The target is a regulatory protein from Micrococcales, possibly a single domain of it.

Target sequence: MRQIPVDQAALGGLVAVGVRPKMIRPDGGQGEPHQKGNADGLPVWSVEVLRRGDAEEASELLNVSVASSTRPEADGPVTFSGLAGIPWNFNGKSGVAFVAAGVSPASGSGRQGSKPGAEG

Starting nanobody, numbered sequentially rather than by an antibody scheme: QVQLQESGGGLVQAGGSLRLSCAASGYSISSYALGWYRQAPGKEREFVAAITSRGSTDYADSVKGRFTISRDNAKNTVYLQMNSLKPEDTAVYYCAAYEFRGDPKVYWGQGTQVTVSS

Computed backbone of the complex, before any changes:
């Protein structure tokens, strides 16, 4: 599987807005949905990410897959470790799947700043 | 289908304040992250603020400390409180809801004009 490293700083800032189990159906949709596992048997999570930059188009949403034994705690500004893209082609469609080794709060993330005022 | 309607725009003097509202219809916003964007004439749309379903916020550097995004899930509404307005804040302001399930997409409102006079 080819992974292309992503310069995360060039994306202009990433805000995690949700975390979900990454669900798959085996056999092209024939099987029951279950949470994807990685090669080490860790559950895979989809971190739902808004790219905050001043991009020219509306394509600001990324799903970033992260394998972790527990649900990642990602809400608000984040930094991924090992962020990479995996190009794919299927049935005349193409795109990029995003993966990372981990996720953590970004330096200076503003969980305390949810209400500016006396406190922030 | 999320439908979003902005209100509260208008003409305001520099240094003034304005509160924008974005009412969602047909849907509960409690499961969505929401945001505000703006577009001045001849410029690209730019990010202003976002709020997650759990209440975490993020702001563009140009508005940090002056603007506050908030949500009221019971009224199905998101707000942008804009203080210390400057002429460079003049733009059409758009509400956005982010959908990640299935094919990711952004639901947009129709926009509301904010004009800040010097």
């Amino acid at each position: 599987m080819r992974q292309i490293p992503v310069d995360q700083a060039a994306l202009g800032g990433l805000v995690a807005v949700g975390v979900r189990p990454k669900m798959i159906r085996p056999d092209g949709g024939q099987g029951e949905p279950h949470q994807k596992g990685n090669a080490d048997g860790l559950p895979v999570w989809s971190v739902e990410v808004l790219r905050r930059g001043d991009a020219e188009e509306a394509s600001e949403l990324l799903n970033v897959s992260v394998a972790s034994s527990t649900r990642p705690e990602a809400d608000g500004p984040v930094t991924f470790s090992g962020l990479a893209g995996i190009p794919w082609n299927f049935n005349g469609k193409s795109g990029v799947a995003f993966v990372a080794a981990g996720v953590s709060p970004a330096s200076g993330s503003g969980r305390q700043g949810s209400k500016p005022g006396a406190e922030g | 289908q999320v439908q979003l309607q902005e209100s509260g725009g208008g003409l305001v003097q520099a240094g003034g304040s304005l509160r924008l509202s974005c009412a969602a219809s047909g849907y509960s916003i409690s499961s969505y992250a929401l945001g505000w964007y703006r577009q001045a004439p001849g410029k690209e749309r730019e990010f202003v603020a976002a709020i997650t379903s759990r209440g975490s916020t993020d702001y563009a550097d140009s508005v940090k400390g002056r603007f506050t995004i908030s949500r009221d899930n019971a009224k199905n509404t998101v707000y942008l409180q804009m203080n210390s307005l400057k002429p460079e804040d003049t733009a059409v302001y758009y509400c956005a809801a982010y959908e990640f399930r299935g094919d990711p997409k952004v639901y947009w409102g129709q926009g509301t004009q904010v004009t800040v006079s010097s």

All structures and outcomes here were computed, and none has been tested experimentally.

## Mutant 1: K105->R

K105->R was predicted to bind about as well as the starting design, which remained the lead. Lysine and arginine alike only grazed target L61 from this CDR3 position. The backbone of binder F100 gained a hydrogen bond to target N63, with no evident benefit.

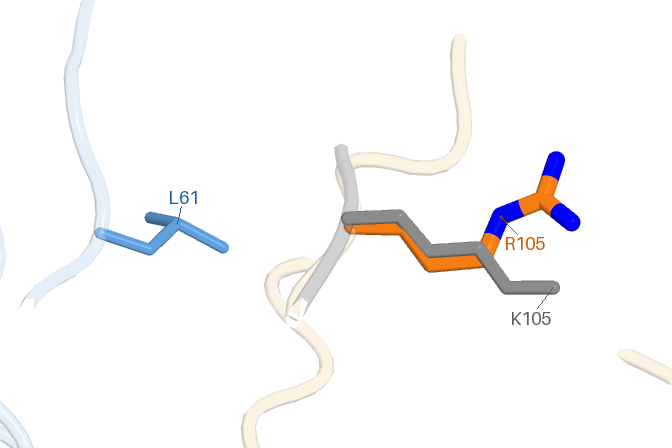
K105->R beside target L61, with the old side chain gray, the new one orange and target residues blue. Only one of the repeated predictions is pictured each time, with dashes for its possible hydrogen bonds; the description keeps to bonds found in a majority of the models.

## Mutant 2: R54->G/S56->T/K105->R

For R54->G/S56->T/K105->R, predicted affinity rose, and this became the current lead. In CDR2, glycine gave up most of R54's contact with target D75, while threonine kept serine's hydrogen bond to it. R105 still skimmed target L61. Binder F100 again bonded to target N63, and binder D58 lost contact with target P77. Since K105->R alone had been neutral, the CDR2 changes probably mattered, though the contacts don't show how.

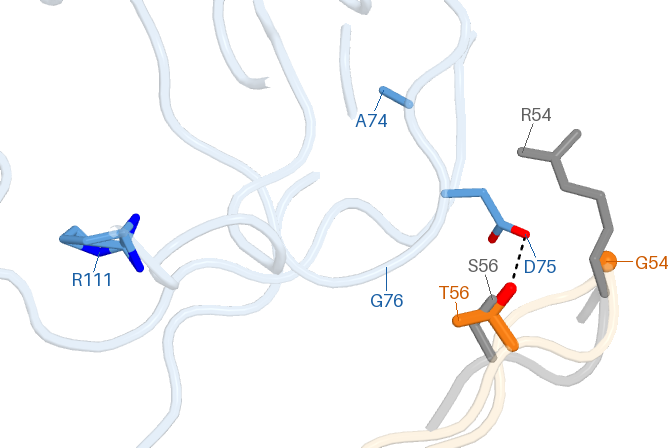
S56->T and R54->G with target A74, D75, G76 and R111.

## Mutant 3: D58->Y

The D58->Y mutant's predicted affinity dropped sharply, and it was set aside. In CDR2, the aspartate had rested against target V15 and formed a salt bridge with target R52. With tyrosine, the nanobody could not be placed reliably, plausibly because a bulky neutral ring cannot replace that charge pairing.

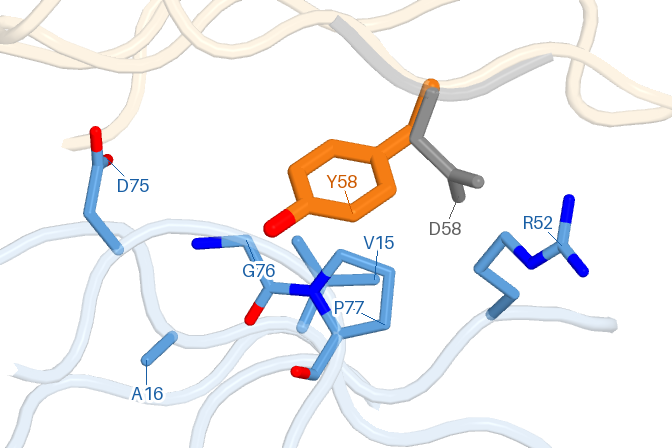
D58->Y laid onto the earlier pose, near target V15, R52 and P77.

## Mutant 4: D58->I/F100->H/V106->H

D58->I/F100->H/V106->H brought a steep predicted decline from the current lead. No trustworthy binding mode emerged. Isoleucine removed the charge facing target R52, while polar histidines replaced two hydrophobic CDR3 residues: F100, which had nestled among target V17, E48, V49, L61, L62 and N63, and V106, which had leaned on target L61. Any of these could have been responsible.

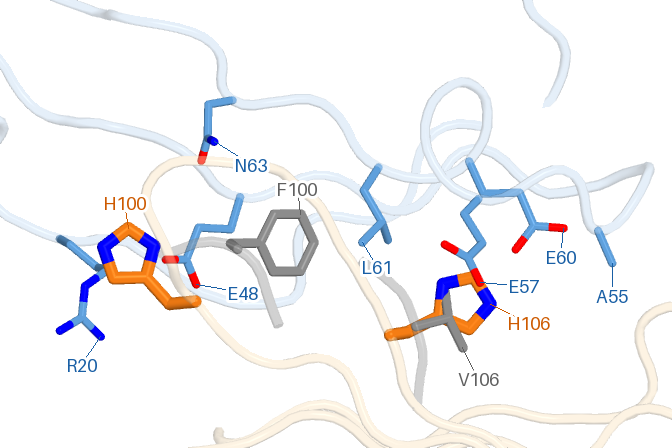
F100->H and V106->H laid onto the earlier pose, near target E48, L61 and N63.

## Mutant 5: T52->V/T56->I/Y98->K

Against the current lead, T52->V/T56->I/Y98->K was predicted to be much weaker. Its placement on the target was uncertain. Both CDR2 threonines had hydrogen-bonded to target D75, which valine and isoleucine side chains cannot do. In CDR3, lysine put a charge where Y98 had covered target L50 and L61. The individual costs could not be separated.

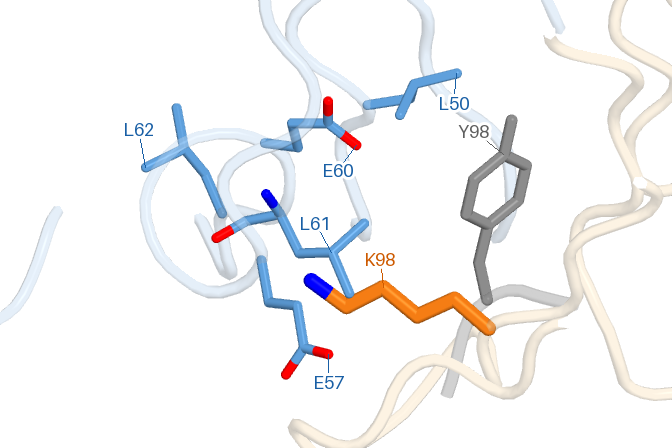
Y98->K laid onto the earlier pose, near target L50, L61 and L62.

## Mutant 6: T56->S/R101->Y/P104->I

For T56->S/R101->Y/P104->I, modelled affinity fell a long way, so the lead stood. Serine kept the hydrogen bond to target D75. In CDR3, tyrosine replaced a like-charge encounter with target R20 by a hydrogen bond, and isoleucine touched target L61 as proline had. Binder F100 lost its backbone bond to target N63, but these contacts hardly explain so large a fall. Perhaps the proline had helped hold the loop's shape.

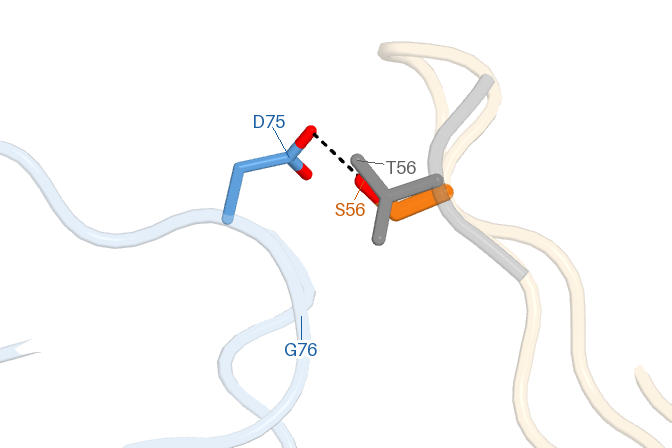
T56->S beside target D75 and G76.

## Mutant 7: D58->S

The D58->S mutant's computed affinity decreased greatly, and it was dropped. No dependable complex was obtained. Small, polar serine fared as badly as tyrosine, suggesting that the trouble lay less in bulk near target V15 than in losing the negative charge opposite target R52.

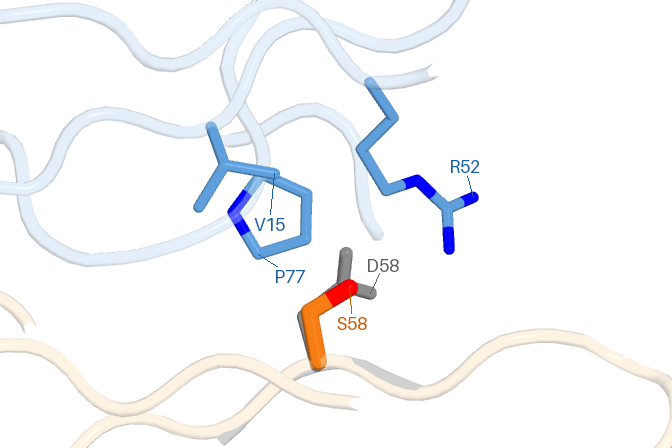
D58->S laid onto the earlier pose, near target V15, R52 and P77.

## Mutant 8: F100->L

F100->L marked a large predicted decline from the current lead. The nanobody no longer docked convincingly. Leucine is hydrophobic too, but probably could not span the surface that the phenyl ring had covered, from target V17 and V49 across to L61 and L62.

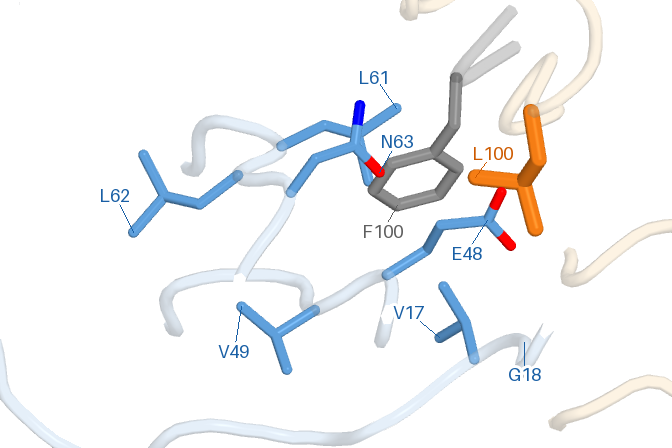
F100->L among target V17, E48, V49, L61, L62 and N63.

## Mutant 9: F100->I

Compared with the current lead, F100->I was also predicted to be far weaker. Its binding mode was again unresolved. Branching the side chain differently did not help, so the site around target V17, V49 and L61 seemed to need the size or flatness of the ring.

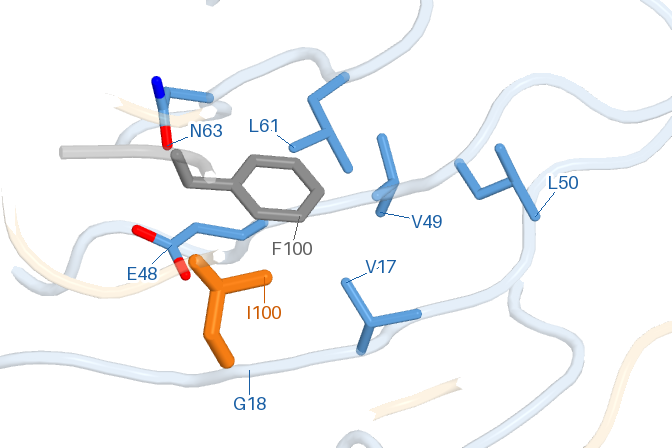
F100->I among target V17, E48, V49, L50, L61 and N63.

## Mutant 10: A33->G

For A33->G, expected affinity fell steeply, and the lead was kept. This CDR1 methyl group had sat against target V17, and without it the complex could not be modelled with confidence. Glycine may have left a gap at a snug contact, or loosened the binder's backbone.

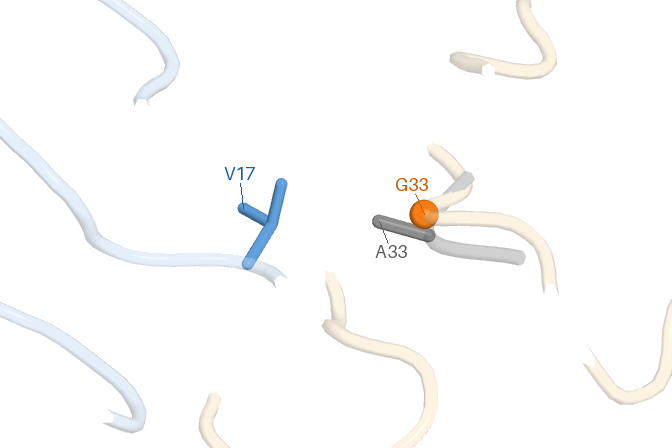
A33->G laid onto the earlier pose, beside target V17.

## Mutant 11: V106->I

The V106->I mutant's predicted affinity increased, making it the current lead. Isoleucine kept valine's contact with target L61 and also reached target S59. The extra carbon presumably extended CDR3's coverage of this surface without changing its hydrophobic character.

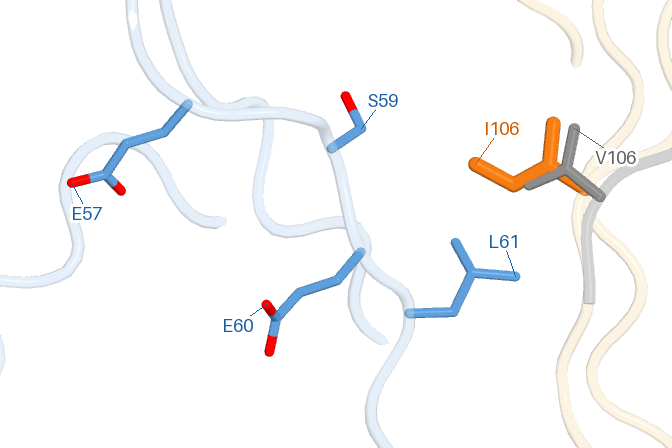
V106->I with target E57, S59, E60 and L61.

## Mutant 12: T56->S

T56->S gave a predicted improvement over the current lead and was carried forward. The restored serine kept threonine's contacts with target D75 and added a hydrogen bond to that residue's backbone. Shedding the methyl probably let the hydroxyl settle more favorably. In hindsight, serine was an unlikely culprit in mutant 6, although the background differed.

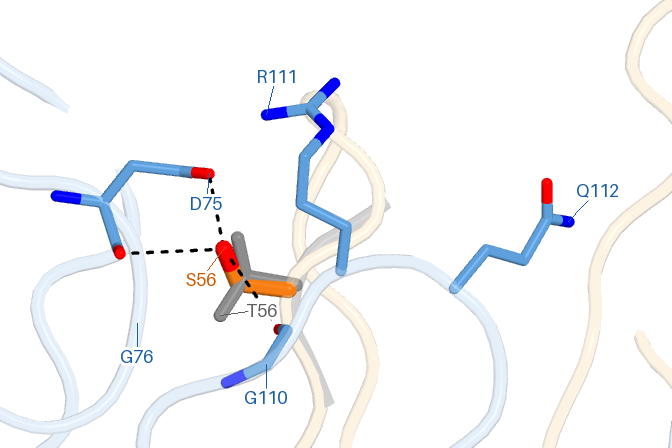
T56->S with the old binder laid onto the new pose, near target D75, G76, R111 and Q112.

## Mutant 13: A50->G/G55->F/D58->E

Relative to the current lead, A50->G/G55->F/D58->E was predicted to be much weaker, and was discarded. The nanobody shifted on the target. In CDR2, G50 lost alanine's faint contact with target L50, and F55 merely brushed target D75, whereas G55 had made a backbone-to-backbone hydrogen bond with target Q112. Binder T52 also lost its packing against D75. E58 retained the salt bridge to target R52, so that bridge alone was evidently not enough.

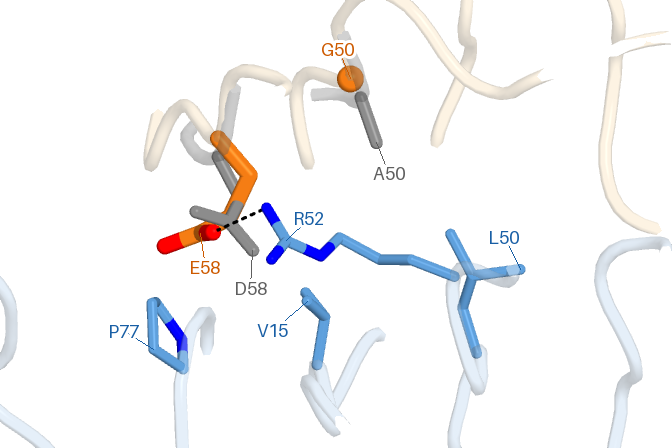
D58->E and A50->G with target V15, L50, R52 and P77.

## Mutant 14: S31->N

For S31->N, predicted affinity stayed level, and the lead was unchanged. Neither serine nor asparagine made a lasting contact with the target from this CDR1 position, so the polar swap had little to act on.

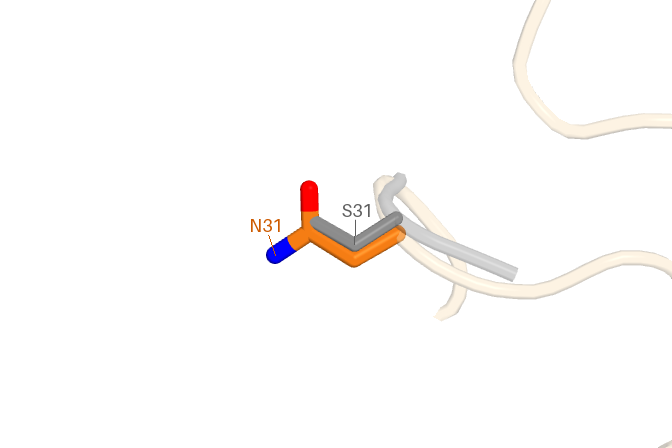
S31->N, with no target residue close enough to be drawn.

## Mutant 15: D58->E

The D58->E mutant's predicted affinity was maintained, and the lead kept its aspartate. Glutamate preserved the salt bridge to target R52 and the contacts with target V15 and P77, though it no longer packed against R52. Binder S31 and S53 gained hydrogen bonds to target R20 and V17, respectively, while binder T52 and S56 each lost part of their hold on target D75. This supported charge as the requirement at position 58, and pointed to A50->G or G55->F, or the combination, in mutant 13.

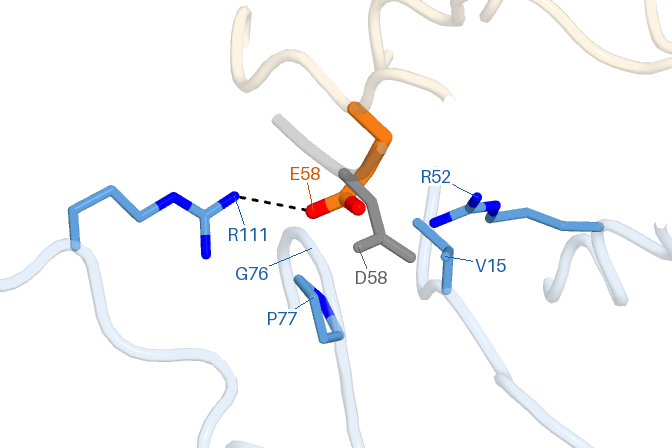
D58->E with target V15, R52, P77 and R111.

## Mutant 16: Y59->G

Y59->G showed no real departure from the current lead in predicted affinity and was not adopted. This CDR2 residue hydrogen-bonded to target R52 through its backbone, which glycine could do equally well. Binder K64 came close to the like-charged R52, at no apparent cost.

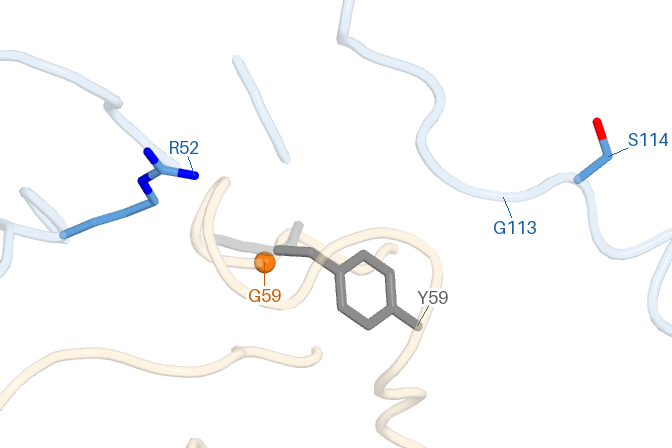
Y59->G with target R52, G113 and S114.

## Mutant 17: F100->L

Against the current lead, now carrying I106 and S56, F100->L was again predicted to be far weaker, and was rejected. This time the contacts could be read: leucine still touched target E48 and L61 but no longer reached target V17 or V49. Binder S56 lost its hydrogen bonds to target D75, and binder R101 approached the like-charged target R20. An underfilled site seems to have unsettled the interface as far away as CDR2.

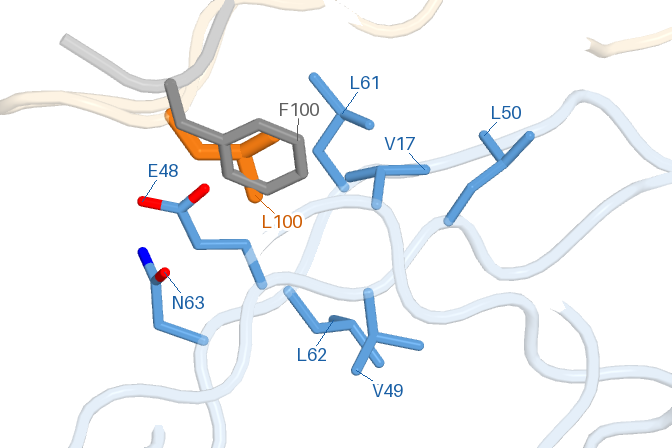
F100->L among target V17, E48, V49, L50, L61 and L62.

## What the target wants

The best design was mutant 12, which differed from the start by R54->G/K105->R/V106->I and was predicted to bind far more strongly, with a confidently modelled interface.

Final sequence: QVQLQESGGGLVQAGGSLRLSCAASGYSISSYALGWYRQAPGKEREFVAAITSGGSTDYADSVKGRFTISRDNAKNTVYLQMNSLKPEDTAVYYCAAYEFRGDPRIYWGQGTQVTVSS

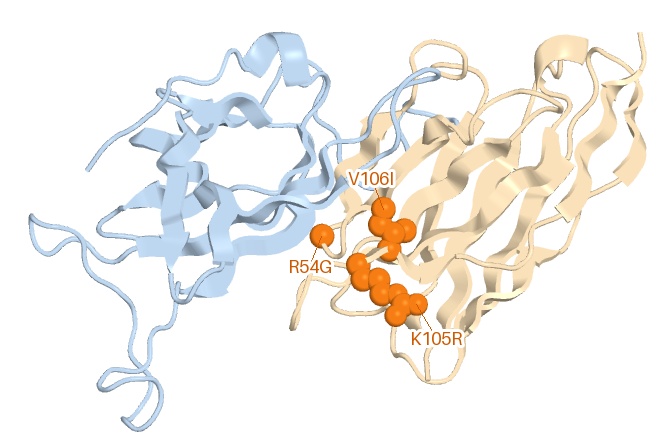
The final complex, with the target pale blue, the binder pale orange and side chains that differ from the start as orange spheres.

The predictions favored hydrophobic cover for the target's strands. Binder F100 was central, bridging target V17, V49 and L61, and A33 supplied a small but important contact with V17. Isoleucine beat valine at binder position 106, reaching target S59 as well as L61. Binder Y98 and P104 also lay against L61, though neither was mutated alone.

Around that patch, the predictions favored specific polar partners: an aspartate or glutamate at binder position 58 for target R52, and hydroxyls at 52 and 56 for target D75, with serine preferred at 56. In the final model, the backbone of binder G54, G55 and T57 hydrogen-bonded to target R111, Q112 and G110, respectively, which suggests keeping those glycines, although their separate contributions were untested.

The changes to avoid, on these predictions, were neutral residues at binder position 58, smaller aliphatic side chains at 100 and glycine at 33. Positions 31, 59 and 105 each tolerated the substitution tried, consistent with side chains that did little at the interface.